# Shaping a minibinder against an ABC transporter domain

The target is an ABC transporter domain-containing protein from Gammaproteobacteria: MIKIEALVKYFGALKAVDGLAFEVNPGDVLGFLGPNGAGKSTTMKMLTGYLHPDSGYINVAGVDVVQEPALAQQHIGYLPEGAPAYGDMTVEAFLRFIGEARGMSAIACESAIKRVSEQVELHSVLARPIDNLSKGFRRRVGLAQALLHDPQVLILDEPTDGLDPNQKRHVRELIAGLAQDKVVIISTHILEEVMAVCNRVLLIAQGRCRFEGSPAELEALSPHHQAVSLHLPDRDIAADQAQLKTLPDVADVVCEQAQWLTVLPRAGAFVYPQVDQWLREQQITPQSVRVESGRLDEVFTTLTRPAADDVTGDDGQNGGGSGVGEGSDQPDIDQKGIDKKGIDKKGASV

The starting design is a 90-residue minibinder: MKLKKIMEEVGEISGLLERFENFMKYNGLDVENDELFITLALASFLAFHFIITWAEAEEDDDEELKKDAEELFKIMKKLIKLAKELKKEK

Modelled complex:
């Protein structure tokens, strides 16, 4: 459904996307994970035909995006990063405007507005100016416009960023419902979002892919994957630590807080049976036992760290922070003579 | 022809016209023979660019992008109106 080969984008000397390649197939919900400035928004914008790549190939729903962006975009719904405000337009007026721009008849447009309003729960606010909405409702308006033409592919750039916990949960539920019959890419810098809604993960840093696999495979990279943590009050934990280190398939035993021991398995091993047997043989009843799935923050930090060879060059590369701000825009948009008064920006309705 | 004039206005924005004209060439489309289809396709193409340009203008507080987004809005309204007129003619 989506195929990207050797995708490259520069902004001046910054190589914002550096040879990226991946595929997204029906049934996939791809989490495009990485720190801010890693190339996420730049990649999403190239996928939609908004931003022209310097080289590489992009195919969406069988359409070459670079050669036929208008045709590809018929199959793509895009939610940009942020919470855009569209002046004093009501939700309904905005959705009608976008639907008409996409070539919908008046009847088809009204039907589409009704459908997307149900899908993202906008009925109560259709008559309200977009400027008067909370960030959560504005995000839902953005999702509604992305769905008007009923696209096969959804590309969602930071869909929960800036939302409170209740709003995040609601948007996740909407996305999960949409993913049942659509191909979905979600761009995020938040591990929790990927684990909650995605079945595939692509981790990007410095414009390059650092990991591709399932969320479970990402967790398995943690040294704490399948580790066993024991709370052992009133015991000589130094002695217990020494004995646990002798067990088969144990790589190490660490004490990270008072009266707690964490038994780290050798790669690919499952140490709980050995630990459980040791506890029974020693007649120890721990206050708690926890099998850990993995410490994803540690994995993320390790995989996003700059490579050591990146810092050995003579060229005095200052690393200059990321020049790839969201919407790092090289469109020549500095046009003359546009009438700003053609779009009334209203703030009166409060 | 109104469409050619509207397309010149698109040409003032970021090379969008060149990219759309490449699409037209690839598909063998001609303004005189495919006016309604080109009008609809261009409006849809610009809708994507409008959404993104406006979001970035607000996010970055960028007045030049805001001007471009406002111009895209005006051009899209002209295209929608033209499409309705062309549909009534047939």
């Amino acid at each position: 459904m989506i195929k990207i080969e050797a995708l490259v984008k520069y902004f001046g000397a910054l190589k914002a996307v550096d040879g990226l390649a991946f595929e997204v197939n029906p049934g996939d919900v791809l989490g495009f994970l990485g720190p801010n400035g890693a190339g996420k928004s730049t990649t999403m914008k190239m996928l939609t035909g908004y931003l022209h790549p310097d080289s590489g190939y992009i195919n969406v729903a069988g359409v070459d995006v670079v050669q036929e962006p208008a045709l590809a975009q018929q199959h793509i719904g895009y939610l940009p990063e942020g919470a855009p405000a569209y002046g004093d337009m009501t939700v309904e007026a905005f959705l009608r405007f976008i639907g008409e721009a996409r070539g919908m008849s008046a009847i088809a447009c009204e039907s589409a507005i009704k459908r997307v309003s149900e899908q993202v729960e906008l009925h109560s606010v259709l008559a309200r100016p977009i400027d008067n909405l909370s960030k959560g409702f504005r995000r839902r308006v953005g999702l509604a416009q992305a769905l008007l033409h009923d696209p096969q592919v959804l590309i969602l750039d930071e869909p929960t960023d800036g939302l409170d916990p209740n709003q995040k949960r609601h948007v996740r539920e909407l996305i999960a419902g949409l993913a049942q019959d659509k191909v979905v890419i979600i761009s995020t810098h938040i591990l929790e979002e990927v684990m909650a809604v995605c079945n595939r993960v692509l981790l990007i840093a410095q414009g390059r892919c650092r990991f591709e696999g399932s969320p479970a495979e990402l967790e398995a990279l943690s040294p704490h994957h399948q580790a066993v943590s024991l709370h052992l009050p009133d015991r000589d934990i130094a002695a217990d630590q020494a004995q646990l280190k002798t067990l088969p398939d144990v790589a190490d035993v660490v004490c990270e807080q008072a009266q707690w021991l964490t038994v780290l398995p050798r790669a690919g091993a499952f140490v709980y049976p050995q630990v459980d047997q040791w506890l029974r043989e020693q007649q120890i009843t721990p206050q708690s036992v926890r099998v850990e799935s993995g410490r994803l923050d540690e994995v993320f930090t390790t995989l996003t760290r700059p490579a050591a060879d990146d810092v050995t060059g003579d060229d005095g590369q200052n690393g200059g922070g990321s020049g790839v701000g969201e919407g790092s825009d090289q469109p020549d948009i500095d046009q003359k003579g546009i009438d700003k008064k053609g779009i009334d920006k209203k703030g009166a309705s409060v | 022809m109104k469409l050619k004039k509207i397309m010149e206005e698109v040409g003032e924005i970021s090379g969008l016209l060149e990219r759309f004209e490449n699409f037209m060439k690839y598909n063998g489309l001609d303004v005189e023979n495919d006016e309604l289809f080109i009008t609809l396709a261009l409006a849809s193409f610009l809708a994507f660019h409008f959404i993104i340009t406006w979001a970035e203008a607000e996010e970055d507080d960028d007045e030049e992008l805001k001007k471009d987004a406002e111009e895209l809005f005006k051009i899209m309204k002209k295209l929608i109106k033209l499409a309705k007129e062309l549909k009534k003619e047939k």

The site combines the target's loops, strands and helices. It offers aromatic and nonpolar surface at Tyr50, Tyr78, Tyr86, Phe97 and Ala101, with charges at Lys45, Glu68, Glu81 and Glu100. The binder lays its third helix across this surface, flanked by its second and fourth.

Every structure and binding outcome here is computed, and none is measured. Each candidate is built on the running best and compared with it, beginning with the starting design.

## 1. Tyrosine in place of Ile13

With tyrosine in place of the binder's Ile13, predicted recognition of the target is far poorer than in the running best. Neither side chain keeps a steady target contact from this loop, yet the binder shifts. Its Arg19 loses hydrogen bonds to the backbone of target Gly49 and Tyr50, its Tyr26 leaves target Glu68 for His52, and its Asn27 picks up target Ala70. The bulky ring may act indirectly, by disturbing the binder's own structure.

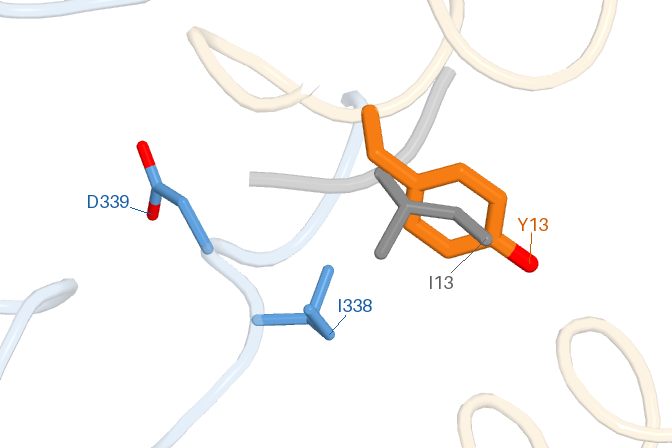
Tyrosine in place of Ile13, with the old binder laid onto the new pose: old side chain gray, new one orange, and target Ile338 and Asp339 blue. In every panel, a dashed line is a polar contact in that particular model; the discussion ignores those that don't recur across predictions.

## 2. Isoleucine in place of Lys67

Isoleucine in place of the binder's Lys67 seems to diminish predicted affinity sharply. The lysine, on the fourth helix, has no steady target contact, and the variant cannot be placed reliably. No lost lysine contact explains this, though trading a charge for a greasy, branched side chain might unsettle the helix.

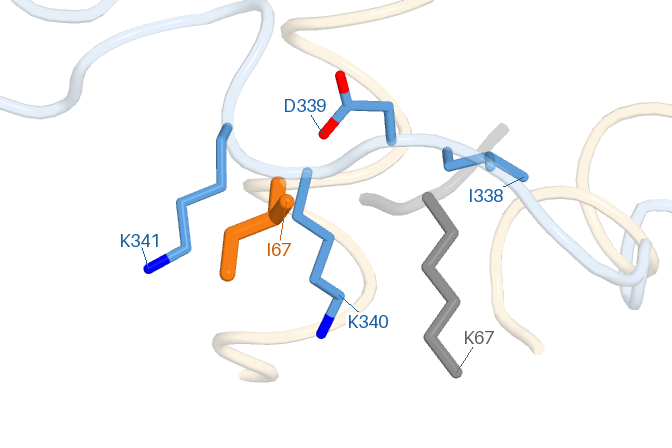
Isoleucine in place of Lys67, laid onto the earlier pose, with target residues Ile338 to Lys341.

## 3. Serine in place of Phe45

The binder with serine in place of Phe45 is expected to bind far less avidly than the running best. The phenylalanine reaches from the third helix to rest against target Pro69 and Ala70, and without it no dependable pose emerges. A small, polar serine probably cannot cover that nonpolar patch.

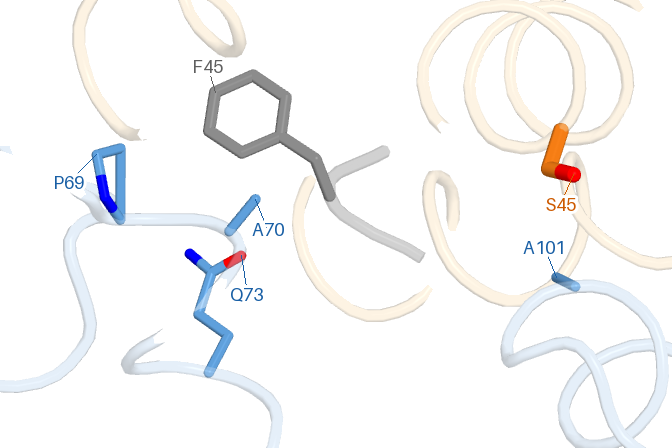
Serine in place of Phe45, laid onto the earlier pose, with target Pro69, Ala70, Gln73 and Ala101.

## 4. Isoleucine in place of Leu40, valine in place of Ile52, tryptophan in place of Ala55

With these mutations in the third helix, modelled affinity is about the same as for the running best, which stays in place. Position 40 still only grazes the target near Ala101, and valine keeps the isoleucine's contacts with target Tyr50 and Tyr78.

Tryptophan retains the alanine's partners, target Pro80 and Pro84, adds Gly82 and Gly142, and hydrogen-bonds to the backbone of Pro80 and Gly82. But the pose moves, and binder Phe48 loses target Ile76 and Arg102. Gains and losses may cancel.

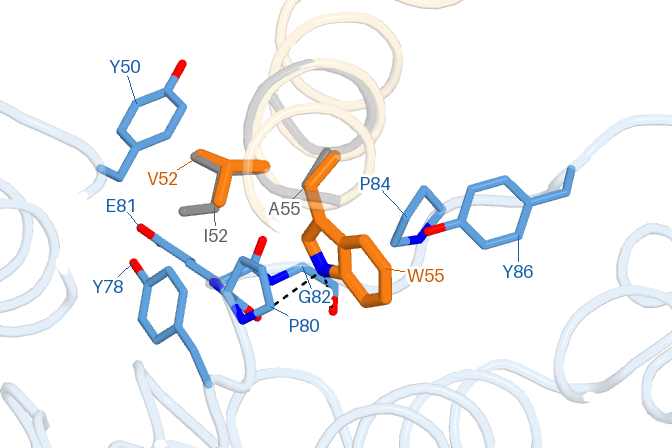
Tryptophan in place of Ala55 and valine in place of Ile52, with target residues including Tyr50, Tyr78, Pro80, Gly82 and Pro84.

## 5. Serine in place of Asp62

For serine in place of the binder's Asp62, the computed binding verdict is favorable, and this becomes the running best. Neither residue holds a steady target contact, so the interface does not explain the gain. The loop lies in a very acidic stretch of the binder, and removing a charge might ease repulsion there.

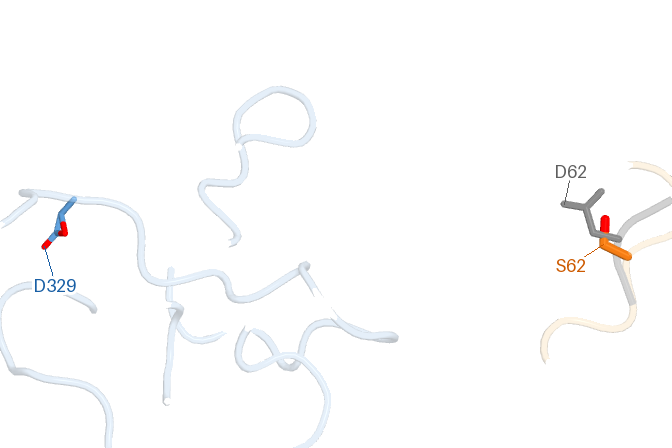
Serine in place of Asp62, with target Asp329.

## 6. Asparagine in place of His49, glutamate in place of Asp60, isoleucine in place of Met76

In this variant, predicted recognition is far poorer than in the running best. Locally, little changes: binder position 49 still meets target Tyr50, position 76 still meets target Phe97, and position 60 remains without a steady partner.

The binder shifts, however. Its Arg19 loses the hydrogen bond to target Gly49, its Phe23 leaves target Glu68, and its Phe45 leaves target Pro69. No single mutation can be blamed.

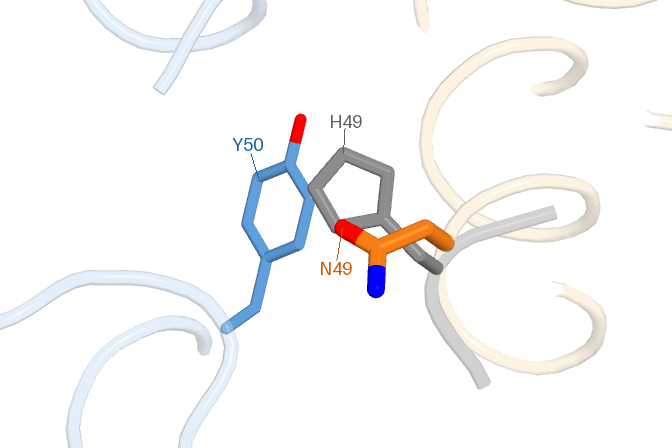
Asparagine in place of His49, with target Tyr50.

## 7. Leucine in place of Phe23, tyrosine in place of Met76, methionine in place of Ile80

These mutations seem to cut modelled affinity steeply. In the running best, binder Phe23 lies against target Glu68 and Ala70, Met76 against target Phe97, and Ile80 against target Phe97, Glu100 and Ala101. The variant's placement is uncertain. Reshaping both flanking helices at once may spoil the fit, even with largely nonpolar replacements.

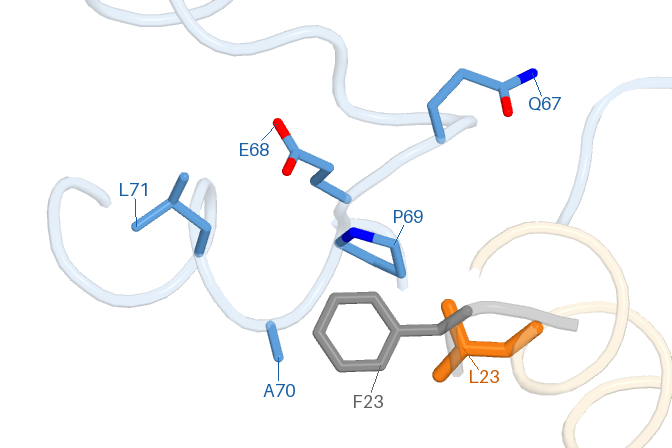
Leucine in place of Phe23, with target residues Gln67 to Leu71.

## 8. Glutamate in place of Asp60

The binder with only glutamate in place of Asp60 is predicted to bind less avidly than the running best. The mutation lengthens a side chain at the end of the third helix while keeping its charge. Neither version touches the target steadily, so the contacts leave the drop unexplained.

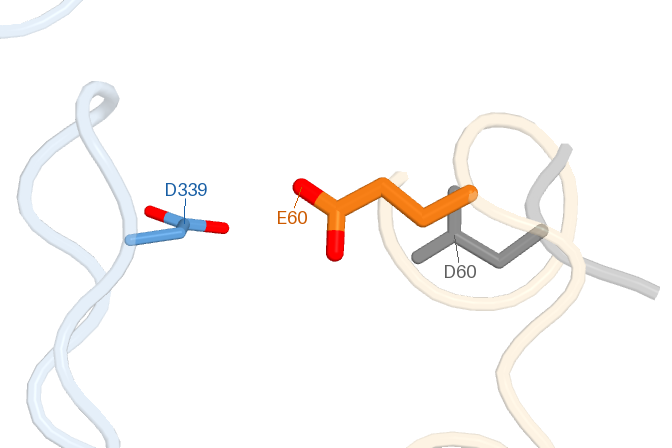
Glutamate in place of Asp60, with target Asp339.

## 9. Histidine in place of Tyr26, tyrosine in place of Phe45, tyrosine in place of Met76

This variant's computed affinity is far lower than that of the running best. Binder Tyr26 touches target Gln67 and Glu68, whereas histidine keeps only Gln67 and hydrogen-bonds to it. Binder Tyr45 retains target Pro69 and Ala70. Binder Tyr76 keeps target Phe97, adds Ala101 and hydrogen-bonds to the backbone of both.

The pose shifts and further contacts form, but binder Ala43, Phe48 and Ile51 lose target Ala101, Ile76 and Pro80, respectively. New hydrogen bonds apparently need not make up for disturbed central packing.

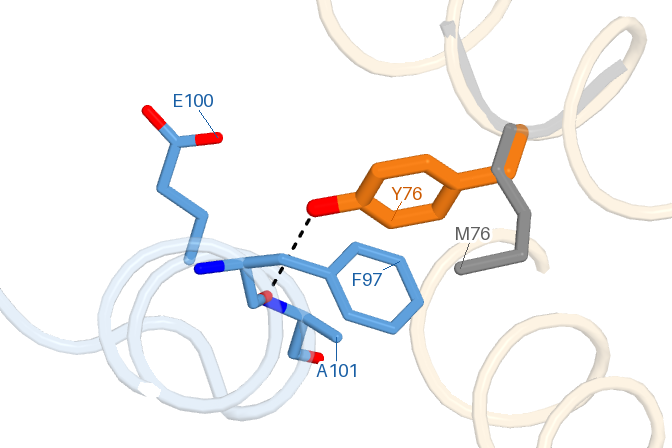
Tyrosine in place of Met76, with the old binder laid onto the new pose, beside target Phe97, Glu100 and Ala101.

## 10. Arginine in place of Tyr26, glutamate in place of Asp60, isoleucine in place of Met76

For this combination the predicted binding verdict is favorable, and all three mutations join Ser62 in the running best. Binder Arg26 gives up the tyrosine's contact with target Glu68 but stays against Gln67 and hydrogen-bonds to its backbone, a job suited to arginine's long reach. Binder Ile76 touches target Ala101 as well as Phe97, extending the nonpolar fit. Binder Glu60 brushes target Gln335, while binder Phe23 loses target Glu68.

Glu60 fares worse alone, and it appears with Ile76 in candidate 6. That makes Arg26 a tempting explanation, but it is never tested alone, so the credit belongs to the set.

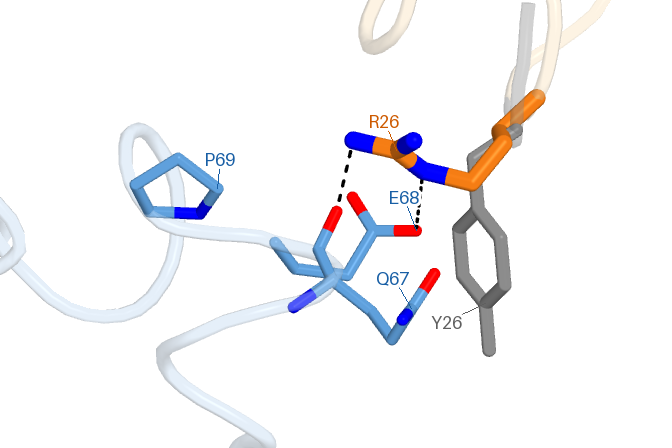
Arginine in place of Tyr26, with target Gln67, Glu68 and Pro69.

## 11. Methionine in place of Glu59

With methionine in place of the binder's Glu59, modelled recognition is about equal to that of the running best, which is retained. The glutamate, on the third helix, sits near the like charge of target Glu81. Methionine removes that pairing and leans on Glu81 instead, and binder Phe50 gains target Ile98. The repulsion may simply cost little.

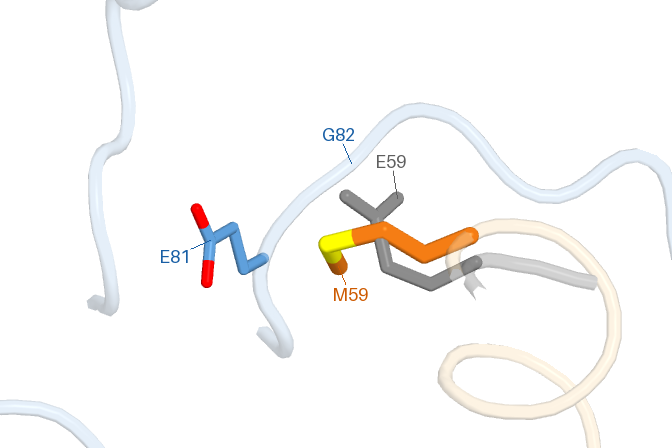
Methionine in place of Glu59, with target Glu81 and Gly82.

## 12. Lysine in place of Glu60

Lysine in place of the binder's Glu60 seems to leave predicted affinity intact, and it is not carried forward. A glancing contact with target Gln335 gives way to a salt bridge with target Asp334. That part of the target is rich in glycine and charged residues, so it may be too mobile to anchor the binder.

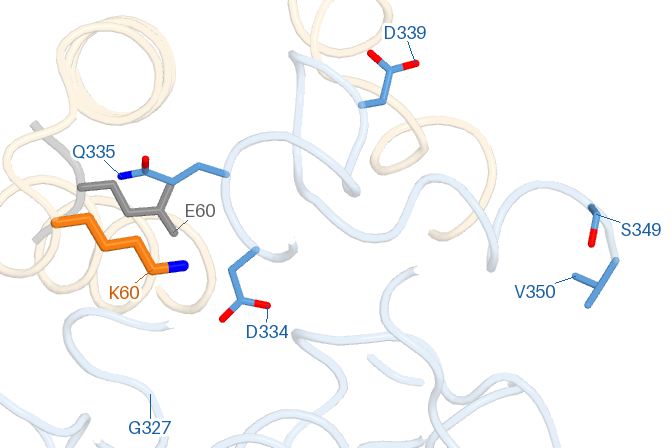
Lysine in place of Glu60, with target residues including Asp334, Gln335 and Asp339.

## 13. Aspartate in place of Phe23, glutamine in place of Asn27, asparagine in place of His49

The binder with these mutations is expected to bind far less avidly than the running best. Beforehand, its Phe23 covers target Ala70, its Asn27 hydrogen-bonds to target Glu68, and its His49 lies against target Tyr50. Afterward, no trustworthy pose is found. Aspartate replaces a nonpolar ring with a negative charge near target Glu68, a plausible mismatch, though the other mutations may contribute.

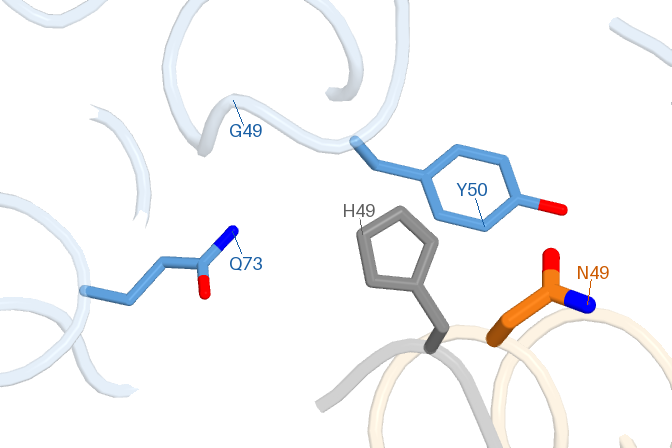
Asparagine in place of His49, laid onto the earlier pose, with target Gly49, Tyr50 and Gln73.

## 14. Glycine in place of Ser14

With glycine in place of the binder's Ser14, computed affinity is about the same, and the running best stands. This loop position skims target Lys345 and Lys346 before, and Ile343 and Asp344 after. Binder Ile51 also loses a backbone hydrogen bond to target Tyr86. The serine side chain appears to contribute little.

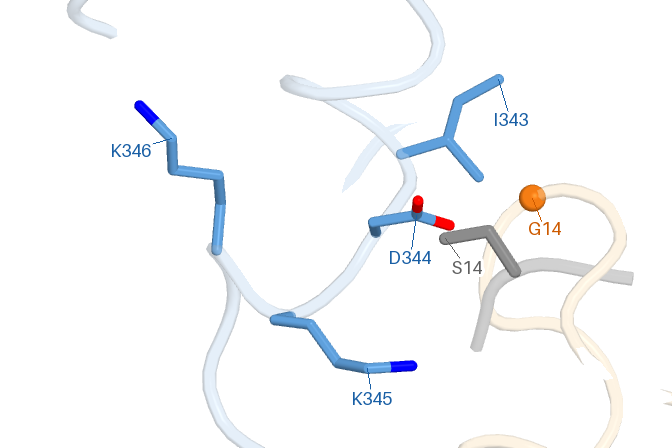
Glycine in place of Ser14, with target residues Ile343 to Lys346.

## The best design

Candidate 10 is the best overall, carrying Arg26, Glu60, Ser62 and Ile76. It is predicted to bind far better than the starting design, with a confidently modelled interface.

Its sequence is: MKLKKIMEEVGEISGLLERFENFMKRNGLDVENDELFITLALASFLAFHFIITWAEAEEEDSEELKKDAEELFKIIKKLIKLAKELKKEK

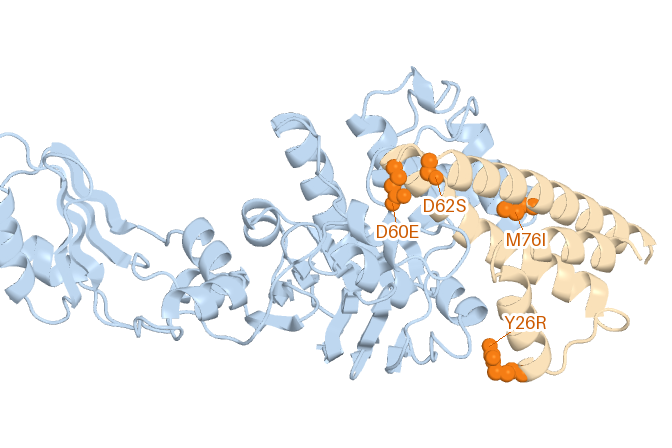
The final complex, with the target pale blue, the binder pale orange and side chains that differ from the start as orange spheres.

## What this target wants

The predictions favor a hydrophobic third helix on the binder. Its Phe45 covers target Ala70, Phe48 and Ile52 meet target Tyr78, Phe50 and Trp54 meet target Tyr86, and Ile51 nestles among target Pro80, Phe94 and Ile98. Only Phe45 is tested alone among these, and it appears to need more than a small polar side chain. On the fourth helix, nonpolar Phe73, Ile76 and Ile80 surround target Phe97.

Polar partners frame this core in the favored design. Binder Arg19 and Arg26 hydrogen-bond to the target's backbone, and binder Asn27 to target Glu68. Binder Glu56 and Lys84 form salt bridges with target Lys45 and Glu100, respectively.

The predictions favor keeping binder Phe23 and His49 and avoiding tyrosine at 76, although those changes are only tried in groups. Away from the contacts, they favor serine at binder position 62 and disfavor tyrosine at 13 and isoleucine at 67. Extra hydrogen bonds or salt bridges promise little in themselves, especially when the central packing slips.